# Interface substitutions in a minibinder against Clostridium GreA

The target was the transcription elongation factor GreA from Clostridium. Its site comprised a helical face, where aromatic side chains lay among lysines and arginines, and a patch formed largely by strands and loops, with hydrophobic and acidic residues.

Target sequence: MNNKLTKKDVEKLQKEFDYRKGPLTMEIAHEKMVAAAHGDRSENAEYKAAKSNMYENFRRMGYLIKMIRSAEIIDDVIGKTAGANIGNKLLIKFEGSDDIEEIELVTTLQVDIINGKFSIESPIGKVLFGKLIGDIVEVESPDGNYKIELINIIKE

Starting binder, 94 residues: EESESEESRRREEEREERRLRRRFRAHYGGDPPEAPLIYSREKKKEELEGARELLRLGKSLGKLFNEAVMKDLEEYVRELEEEEEEEEEEEEEE

Backbone model:
């Protein structure tokens, strides 16, 4: 399991965990207690909602613990990489498409596929990380390999 | 004109869907999963592992969670364990 994060990423995860462990847990526990004290049909719905919120909080906290404990800090690797890097916007061209698309390489925590933010651990990220302008890379896929051309790197 | 406006909007939506599918393929290495049972089991296994670790942390931190919260957490872990057992029984029957 690869979980490559920056020091800042881990700090964000830790801050969220601390918030969820303390204040949020206490808030939801209070809401659950209040709902249980009512005693009508509305109480059942409110109680189930509070219970669902607590389970969601536990689920998120369990995820955060795993992410923090498995984190491989990559600040040094980022500092040594000269080509396409974390935080760079890349202009790329998919094989078979005439369109040039803008994407950004990010850590797993910052992934936002809809807005074009791809993890350096993803298939596309792995092949583009460290590459130079003009490089053509091949992405492996169960449905067949395809090529991507790195058209430009925008470093701000 | 309304028909053309609706046609243009529909075409734009279809183009966006194709672009999103291409981006998801690039990130995940294939289309989004259409076999939710397999992904659901992996997600549930990871969730159970996280829940068990949270339970261990809660016990080792001298009751950082109060007794009611710890009871809720223990119940949550038990429910995840029961779901895992049910899925294993279904696999054996397939």
């Amino acid at each position: 399991m690869n979980n490559k994060l920056t020091k800042k990423d881990v700090e964000k995860l830790q801050k969220e965990f601390d918030y969820r462990k303390g204040p949020l847990t206490m808030e939801i526990a209070h809401e659950k207690m209040v709902a249980a004290a009512h005693g009508d049909r509305s109480e059942n719905a409110e109680y189930k909602a509070a219970k669902s919120n607590m389970y969601e909080n536990f689920r998120r906290m369990g995820y955060l613990i795993k992410m923090i404990r498995s984190a491989e800090i990559i600040d040094d690797v980022i500092g040594k990489t000269a080509g396409a890097n974390i935080g760079n916007k890349l202009l790329i061209k998919f094989e078979g498409s005439d369109d040039i698309e803008e994407i950004e390489l990010v850590t797993t925590l910052q992934v936002d596929i809809i807005n074009g933010k791809f993890s350096i651990e993803s298939p596309i990220g792995k092949v583009l990380f460290g590459k130079l302008i003009g490089d053509i890379v091949e992405v492996e896929s169960p449905d067949g390999n395809y090529k991507i051309e790195l058209i430009n790197i925008i470093k701000e | 004109e309304e028909s053309e406006s609706e046609e243009s909007r529909r075409r734009e939506e279809e183009r966006e869907e194709r672009r999103l599918r291409r981006r998801f393929r690039a990130h995940y290495g294939g289309d989004p999963p259409e076999a939710p049972l397999i992904y659901s089991r992996e997600k549930k296994k990871e969730e159970l592992e996280g829940a068990r670790e949270l339970l261990r942390l809660g016990k080792s931190l001298g009751k950082l969670f109060n007794e009611a919260v710890m009871k809720d957490l223990e119940e949550y872990v038990r429910e995840l364990e029961e779901e895992e057992e049910e899925e294993e029984e279904e696999e054996e029957e397939e």

Binder helix 1 lay against the patch around target F94, E101, I113 and F118, while helices 2 and 3 and their connecting loop covered the helical face around target F17, Y55 and F58. Binding was never measured; all structures and outcomes were computational predictions. Each design was made from, and compared with, the best binder so far, termed the reference.

## H27Q, E47D and Y76M

H27Q, E47D and Y76M likely made a far poorer binder than the starting reference. Originally, H27 touched target V111, I113, F118 and S122, E47 formed a salt bridge with target R59, and Y76 lay against target Y55, F58 and R59. The variant could not be placed reliably, leaving the cause unresolved.

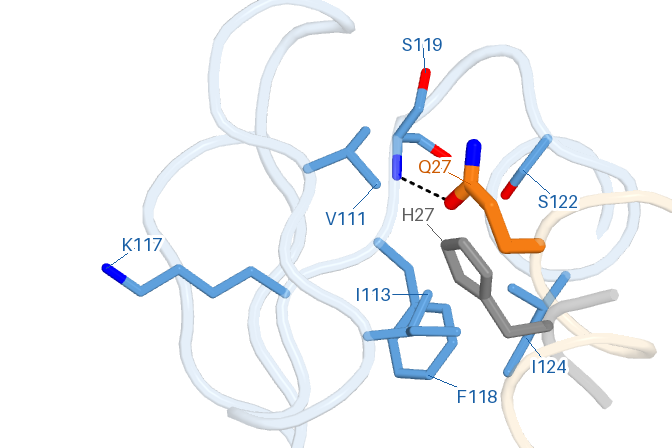
H27Q near target V111, I113, F118 and S122, with the old side chain gray, the new one orange and target residues blue. Each close-up shows one of several predicted models, with close polar atoms joined by dashes; the text follows the consensus of the predictions, so the two can differ.

## A26F, E53W and D72W

Predicted affinity for the A26F, E53W and D72W variant went down. Binder F26 reached additional strand residues, but the tryptophans replaced salt bridges to target R69 and K32 with packing, and binder H27 and Y28 lost contacts. The added bulk apparently did not compensate.

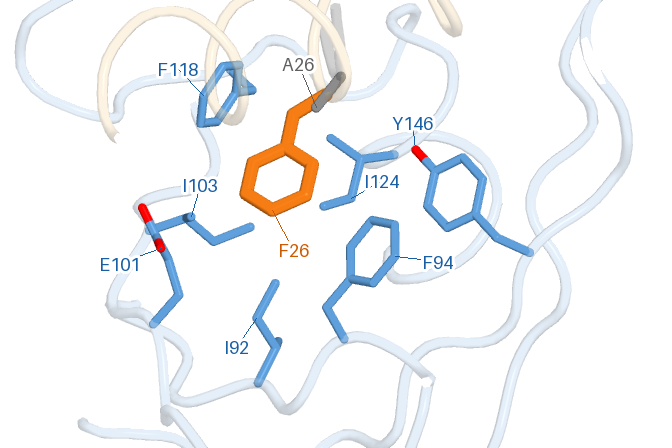
A26F among target I92, F94, I103, F118 and I124.

## R23W, F24W and L54M

For binding GreA, R23W, F24W and L54M presumably made the design far inferior to the reference. The binder shifted, and neither tryptophan held a stable contact, forfeiting the R23 salt bridge to target E101 and F24 packing against target I113. Binder M54 stayed on the helical face, suggesting that the damage lay mainly in helix 1.

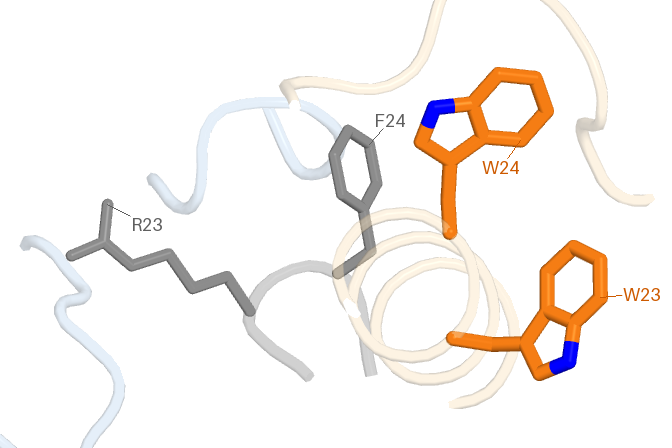
R23W and F24W, with the earlier binder superimposed on the new pose.

## R23M, R25K and G29E

With R23M, R25K and G29E, the binder was likely on par with the reference, which was kept. M23 exchanged the salt bridge for packing against target F94, E101, I103 and F118, suggesting that a flexible hydrophobic chain could also serve here. K25 met target Y146, and E29 touched target P123 instead of hydrogen bonding to S141.

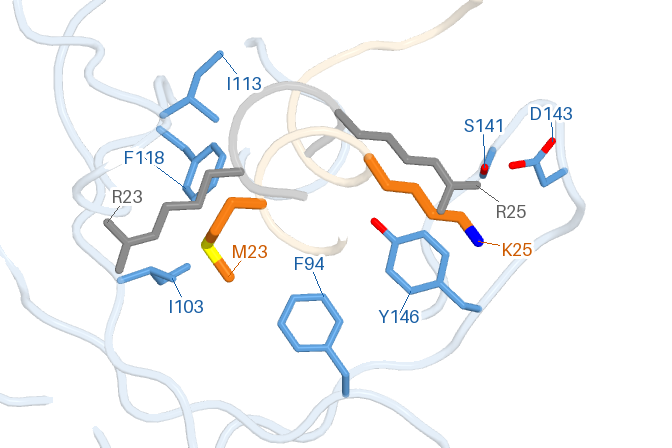
R23M and R25K with target F94, I103, F118 and Y146.

## F24Y, R25L and Y76S

Predicted affinity fell sharply with F24Y, R25L and Y76S, and no dependable binding arrangement emerged. F24 had rested on target I113, whereas R25 had only grazed the target. Serine is too short to replace the Y76 ring against target Y55 and F58, a plausible but unisolated cause.

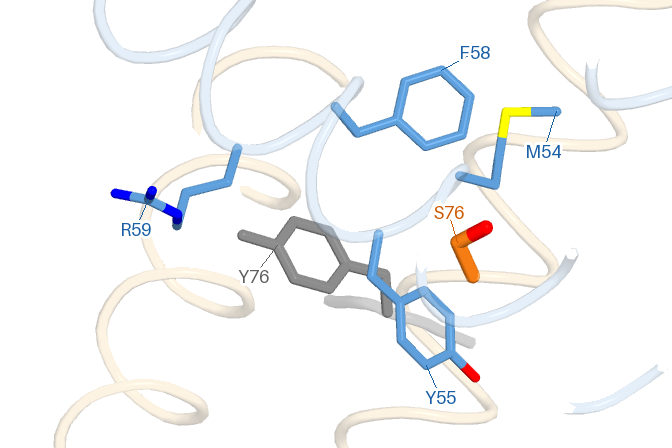
Y76S beside target Y55, F58 and R59.

## Y28F, E46D and D72K

Y28F, E46D and D72K presumably left binding much inferior to that of the reference, and the binder's position was uncertain. Y28 had touched target I113, and E46 had brushed target K66. D72K put a positive charge where aspartate had paired with target K32, possibly turning attraction into repulsion.

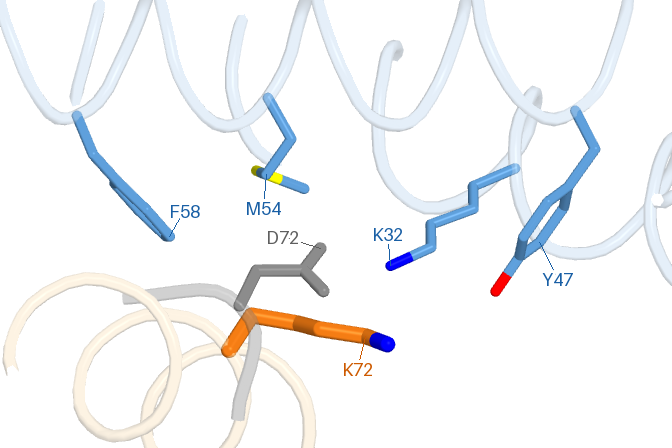
D72K near target K32, M54 and F58.

## G29I, E53R and V69A

G29I, E53R and V69A likely produced a much poorer binder, for which no reliable complex was obtained. Branching at G29 may have disturbed its backbone hydrogen bond to target S141. Alternatively, R53 may have repelled target R69, or alanine may have underfilled the space V69 occupied against target T25 and F58.

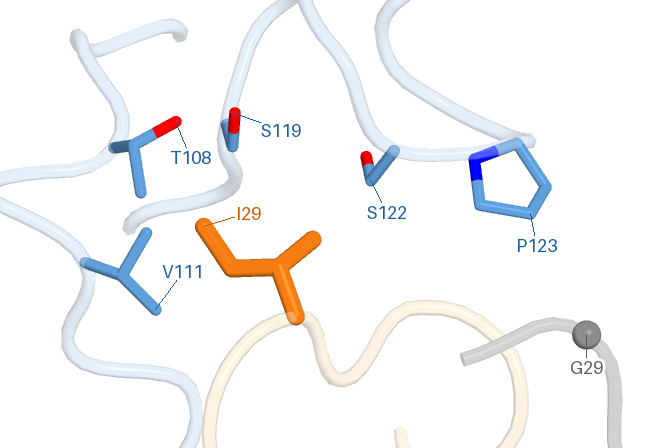
G29I, superimposed on the reference pose, near target V111, S122 and P123.

## I38R, E53I and L64F

Predicted affinity for the I38R, E53I and L64F variant went up, and it became the reference. I53 traded a salt bridge for packing against target I65 and R69. F64 kept the contact with target K21, added a backbone hydrogen bond to it and reached target F17. Position 38 made no persistent contact before or after, so the new hydrophobic packing seemed the likelier explanation.

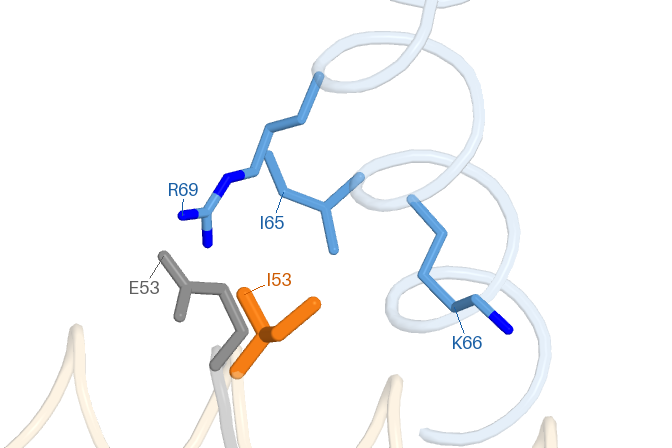
E53I beside target I65, K66 and R69.

## R22K, R23Y and L54K

R22K, R23Y and L54K presumably made the binder far inferior to the new reference, with no trustworthy placement. Both arginines had paired with target E101. L54 had sat among target F17, F58, M61 and G62, a nonpolar setting where burying lysine would probably be costly.

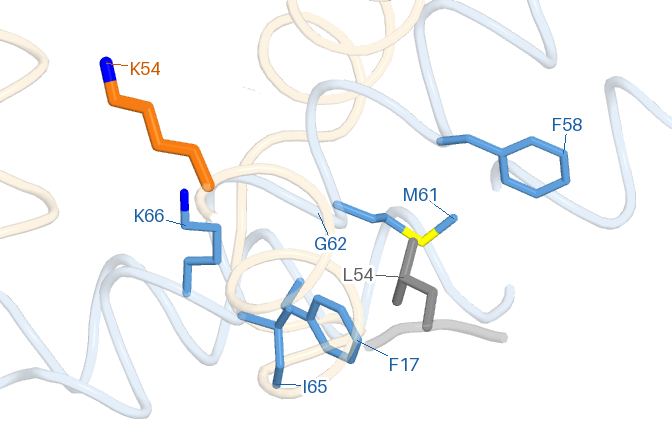
L54K, overlaid on the reference pose, among target F17, F58, M61 and G62.

## R22Y, F24I and L73M

The binder carrying R22Y, F24I and L73M likely matched the reference and was not retained. Y22 still touched target F94 but lost the salt bridge to E101, which binder R19 picked up, perhaps in compensation. I24 lost contact with target I113 and I114, while M73 took leucine's place against target F58.

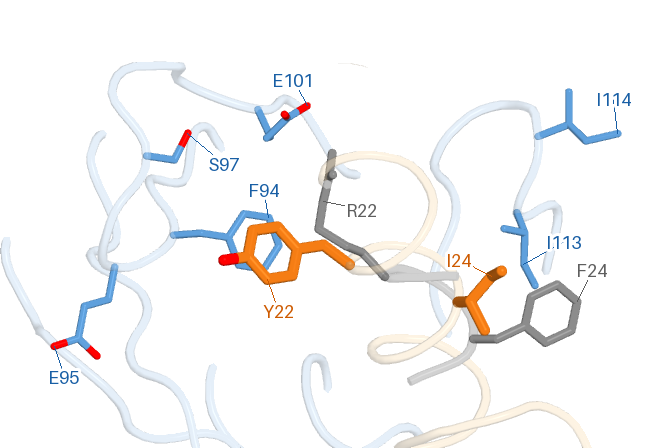
R22Y and F24I with target F94, E101, I113 and I114.

## Y28M, E46K and F64I

Predicted affinity stayed about the same with Y28M, E46K and F64I, so the reference stood. M28 left target I113 and I64 left target F17, while K46 preserved a backbone hydrogen bond to target K66. The binder shifted and lost salt bridges to target E101. The contacts did not explain why these losses were tolerated.

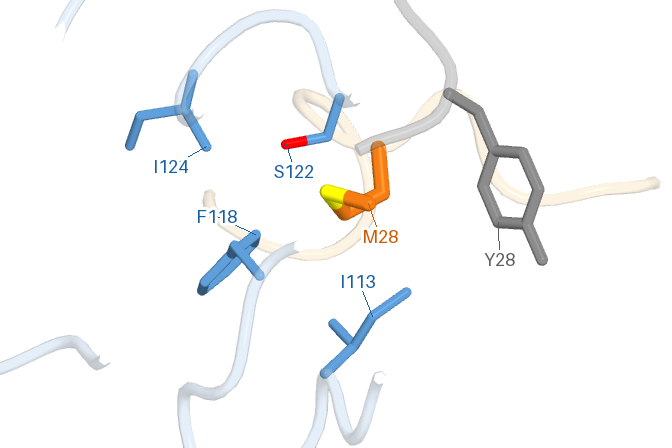
Y28M near target I113, F118, S122 and I124.

## R25L, H27Q and L54Q

In binding terms, R25L, H27Q and L54Q presumably left the design level with the reference, and none was kept. L25 moved from target G144 and Y146 to P142. Q27 and Q54 each retained some packing and hydrogen bonded to the target backbone, at S119 and F58 respectively, which may have offset the contacts lost.

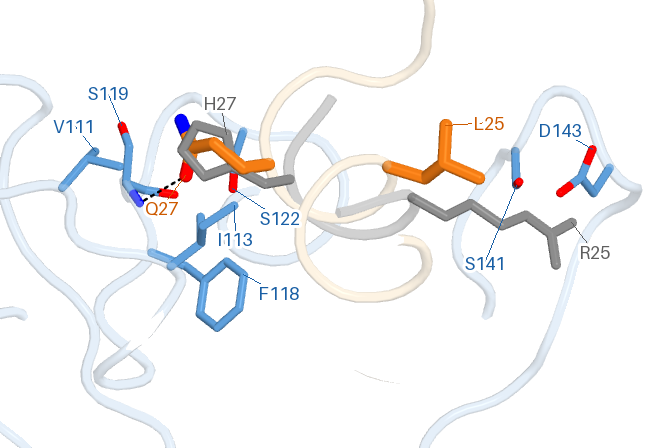
H27Q and R25L with target I113, F118, S119 and D143.

## F24L, Y76F and E84L

F24L, Y76F and E84L likely gave a better binder, which became the reference. F76 retained packing against target Y55, F58 and R59, suggesting that the tyrosine hydroxyl was dispensable. L24 kept target I113 but not I114, and position 84 remained without a stable contact. No new contact accounted for the gain.

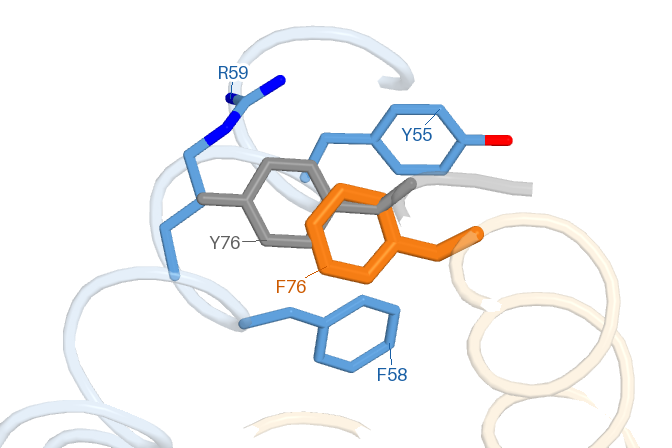
Y76F against target Y55, F58 and R59.

## E47D, E74R and E79D

Predicted affinity for the E47D, E74R and E79D variant was essentially unchanged, and it was set aside. Despite its shorter reach, D47 still paired with target R59. D79 kept the hydrogen bond to target Y55 but lost the salt bridge to target K51. Neither residue at position 74 engaged the target consistently.

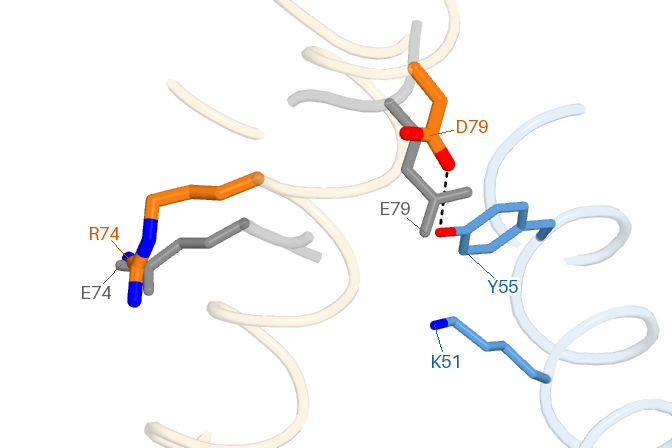
E79D and E74R, shown with target K51 and Y55.

## R19Q, H27F and E47K

R19Q, H27F and E47K presumably rendered binding far inferior to that of the reference. Q19 still touched target E101, and F27 added packing against target V111 and S122. K47, however, replaced the salt bridge to target R59 with two neighbouring positive charges, making repulsion the most plausible cause.

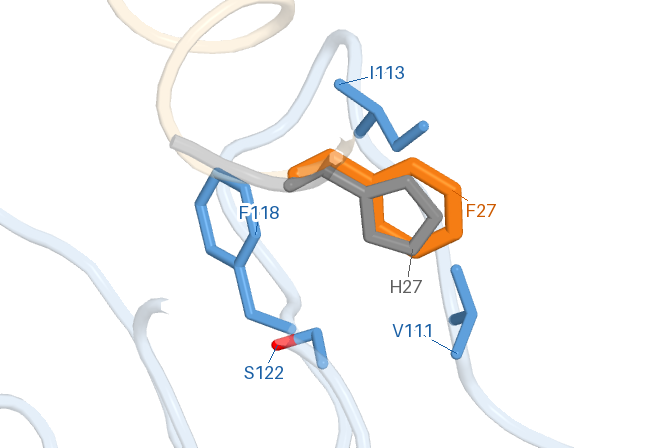
H27F among target V111, I113, F118 and S122.

## A26G, E47A and L54F

A26G, E47A and L54F likely yielded a much poorer binder, whose position could not be established. Glycine removed the methyl group facing target F94 and I124, and alanine removed the charge paired with target R59. Either could have contributed, as could crowding of binder F54 against target F17, M61 and G62.

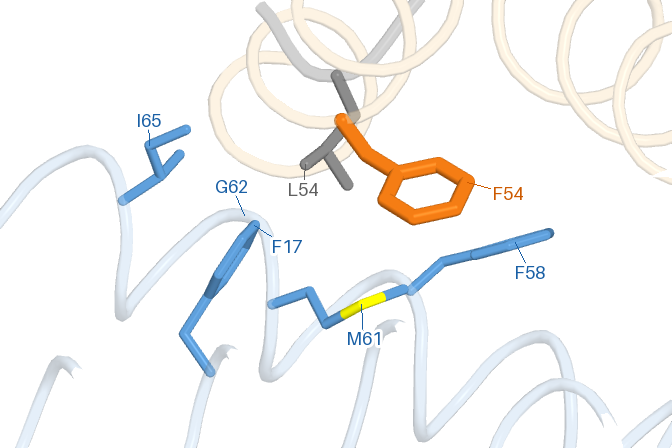
L54F, superimposed on the reference pose, near target F17, F58, M61 and G62.

## R23W, L54Y and F64W

Predicted affinity dropped steeply with R23W, L54Y and F64W. W23 spread across target F94, I103 and F118 but held E101 by a hydrogen bond instead of a salt bridge. Y54 added contacts with target F58 and I65, W64 lost the hydrogen bond to target K21, and binder E47 lost its salt bridge to target R59. Broader packing apparently could not replace the charge pairs.

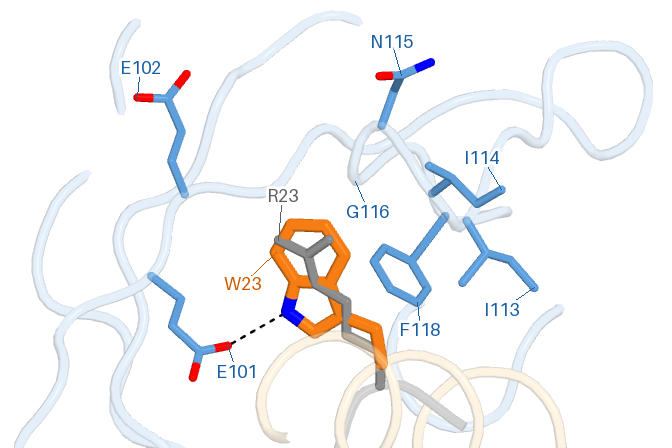
R23W near target E101, I113, G116 and F118.

## Final design and interface preferences

The best predicted binder combined I38R, E53I and L64F with F24L, Y76F and E84L, and its interface was modelled with confidence.

Final sequence: EESESEESRRREEEREERRLRRRLRAHYGGDPPEAPLRYSREKKKEELEGARILLRLGKSLGKFFNEAVMKDLEEFVRELEEELEEEEEEEEEE

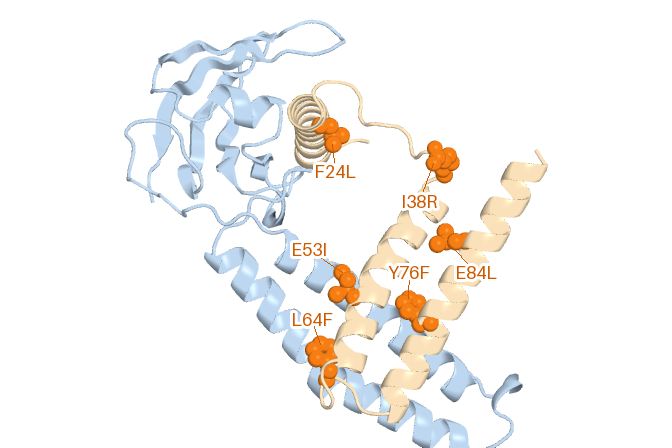
The final complex, with the target pale blue, the binder pale orange and side chains differing from the start as orange spheres.

Because substitutions were made in groups, preferences at single positions remained inferences. On the helical face, the predictions favored acidic binder residues at 47 and 72, opposite target R59 and K32, around a hydrophobic centre: isoleucine at 53, leucine at 54, phenylalanine at 64 and an aromatic ring at 76. On the strand and loop patch, they favored arginine or flexible methionine at 23 near target E101 and F118, alanine at 26, and histidine or glutamine at 27, followed by leucine at 24 as a plausible but less certain choice.

The predictions disfavored designs with positive charge at binder positions 47, 53, 54 or 72, aromatic residues at 23 or 54, or no ring at 76. Overall, they favored moderately sized hydrophobic side chains flanked by complementary charges over added bulk.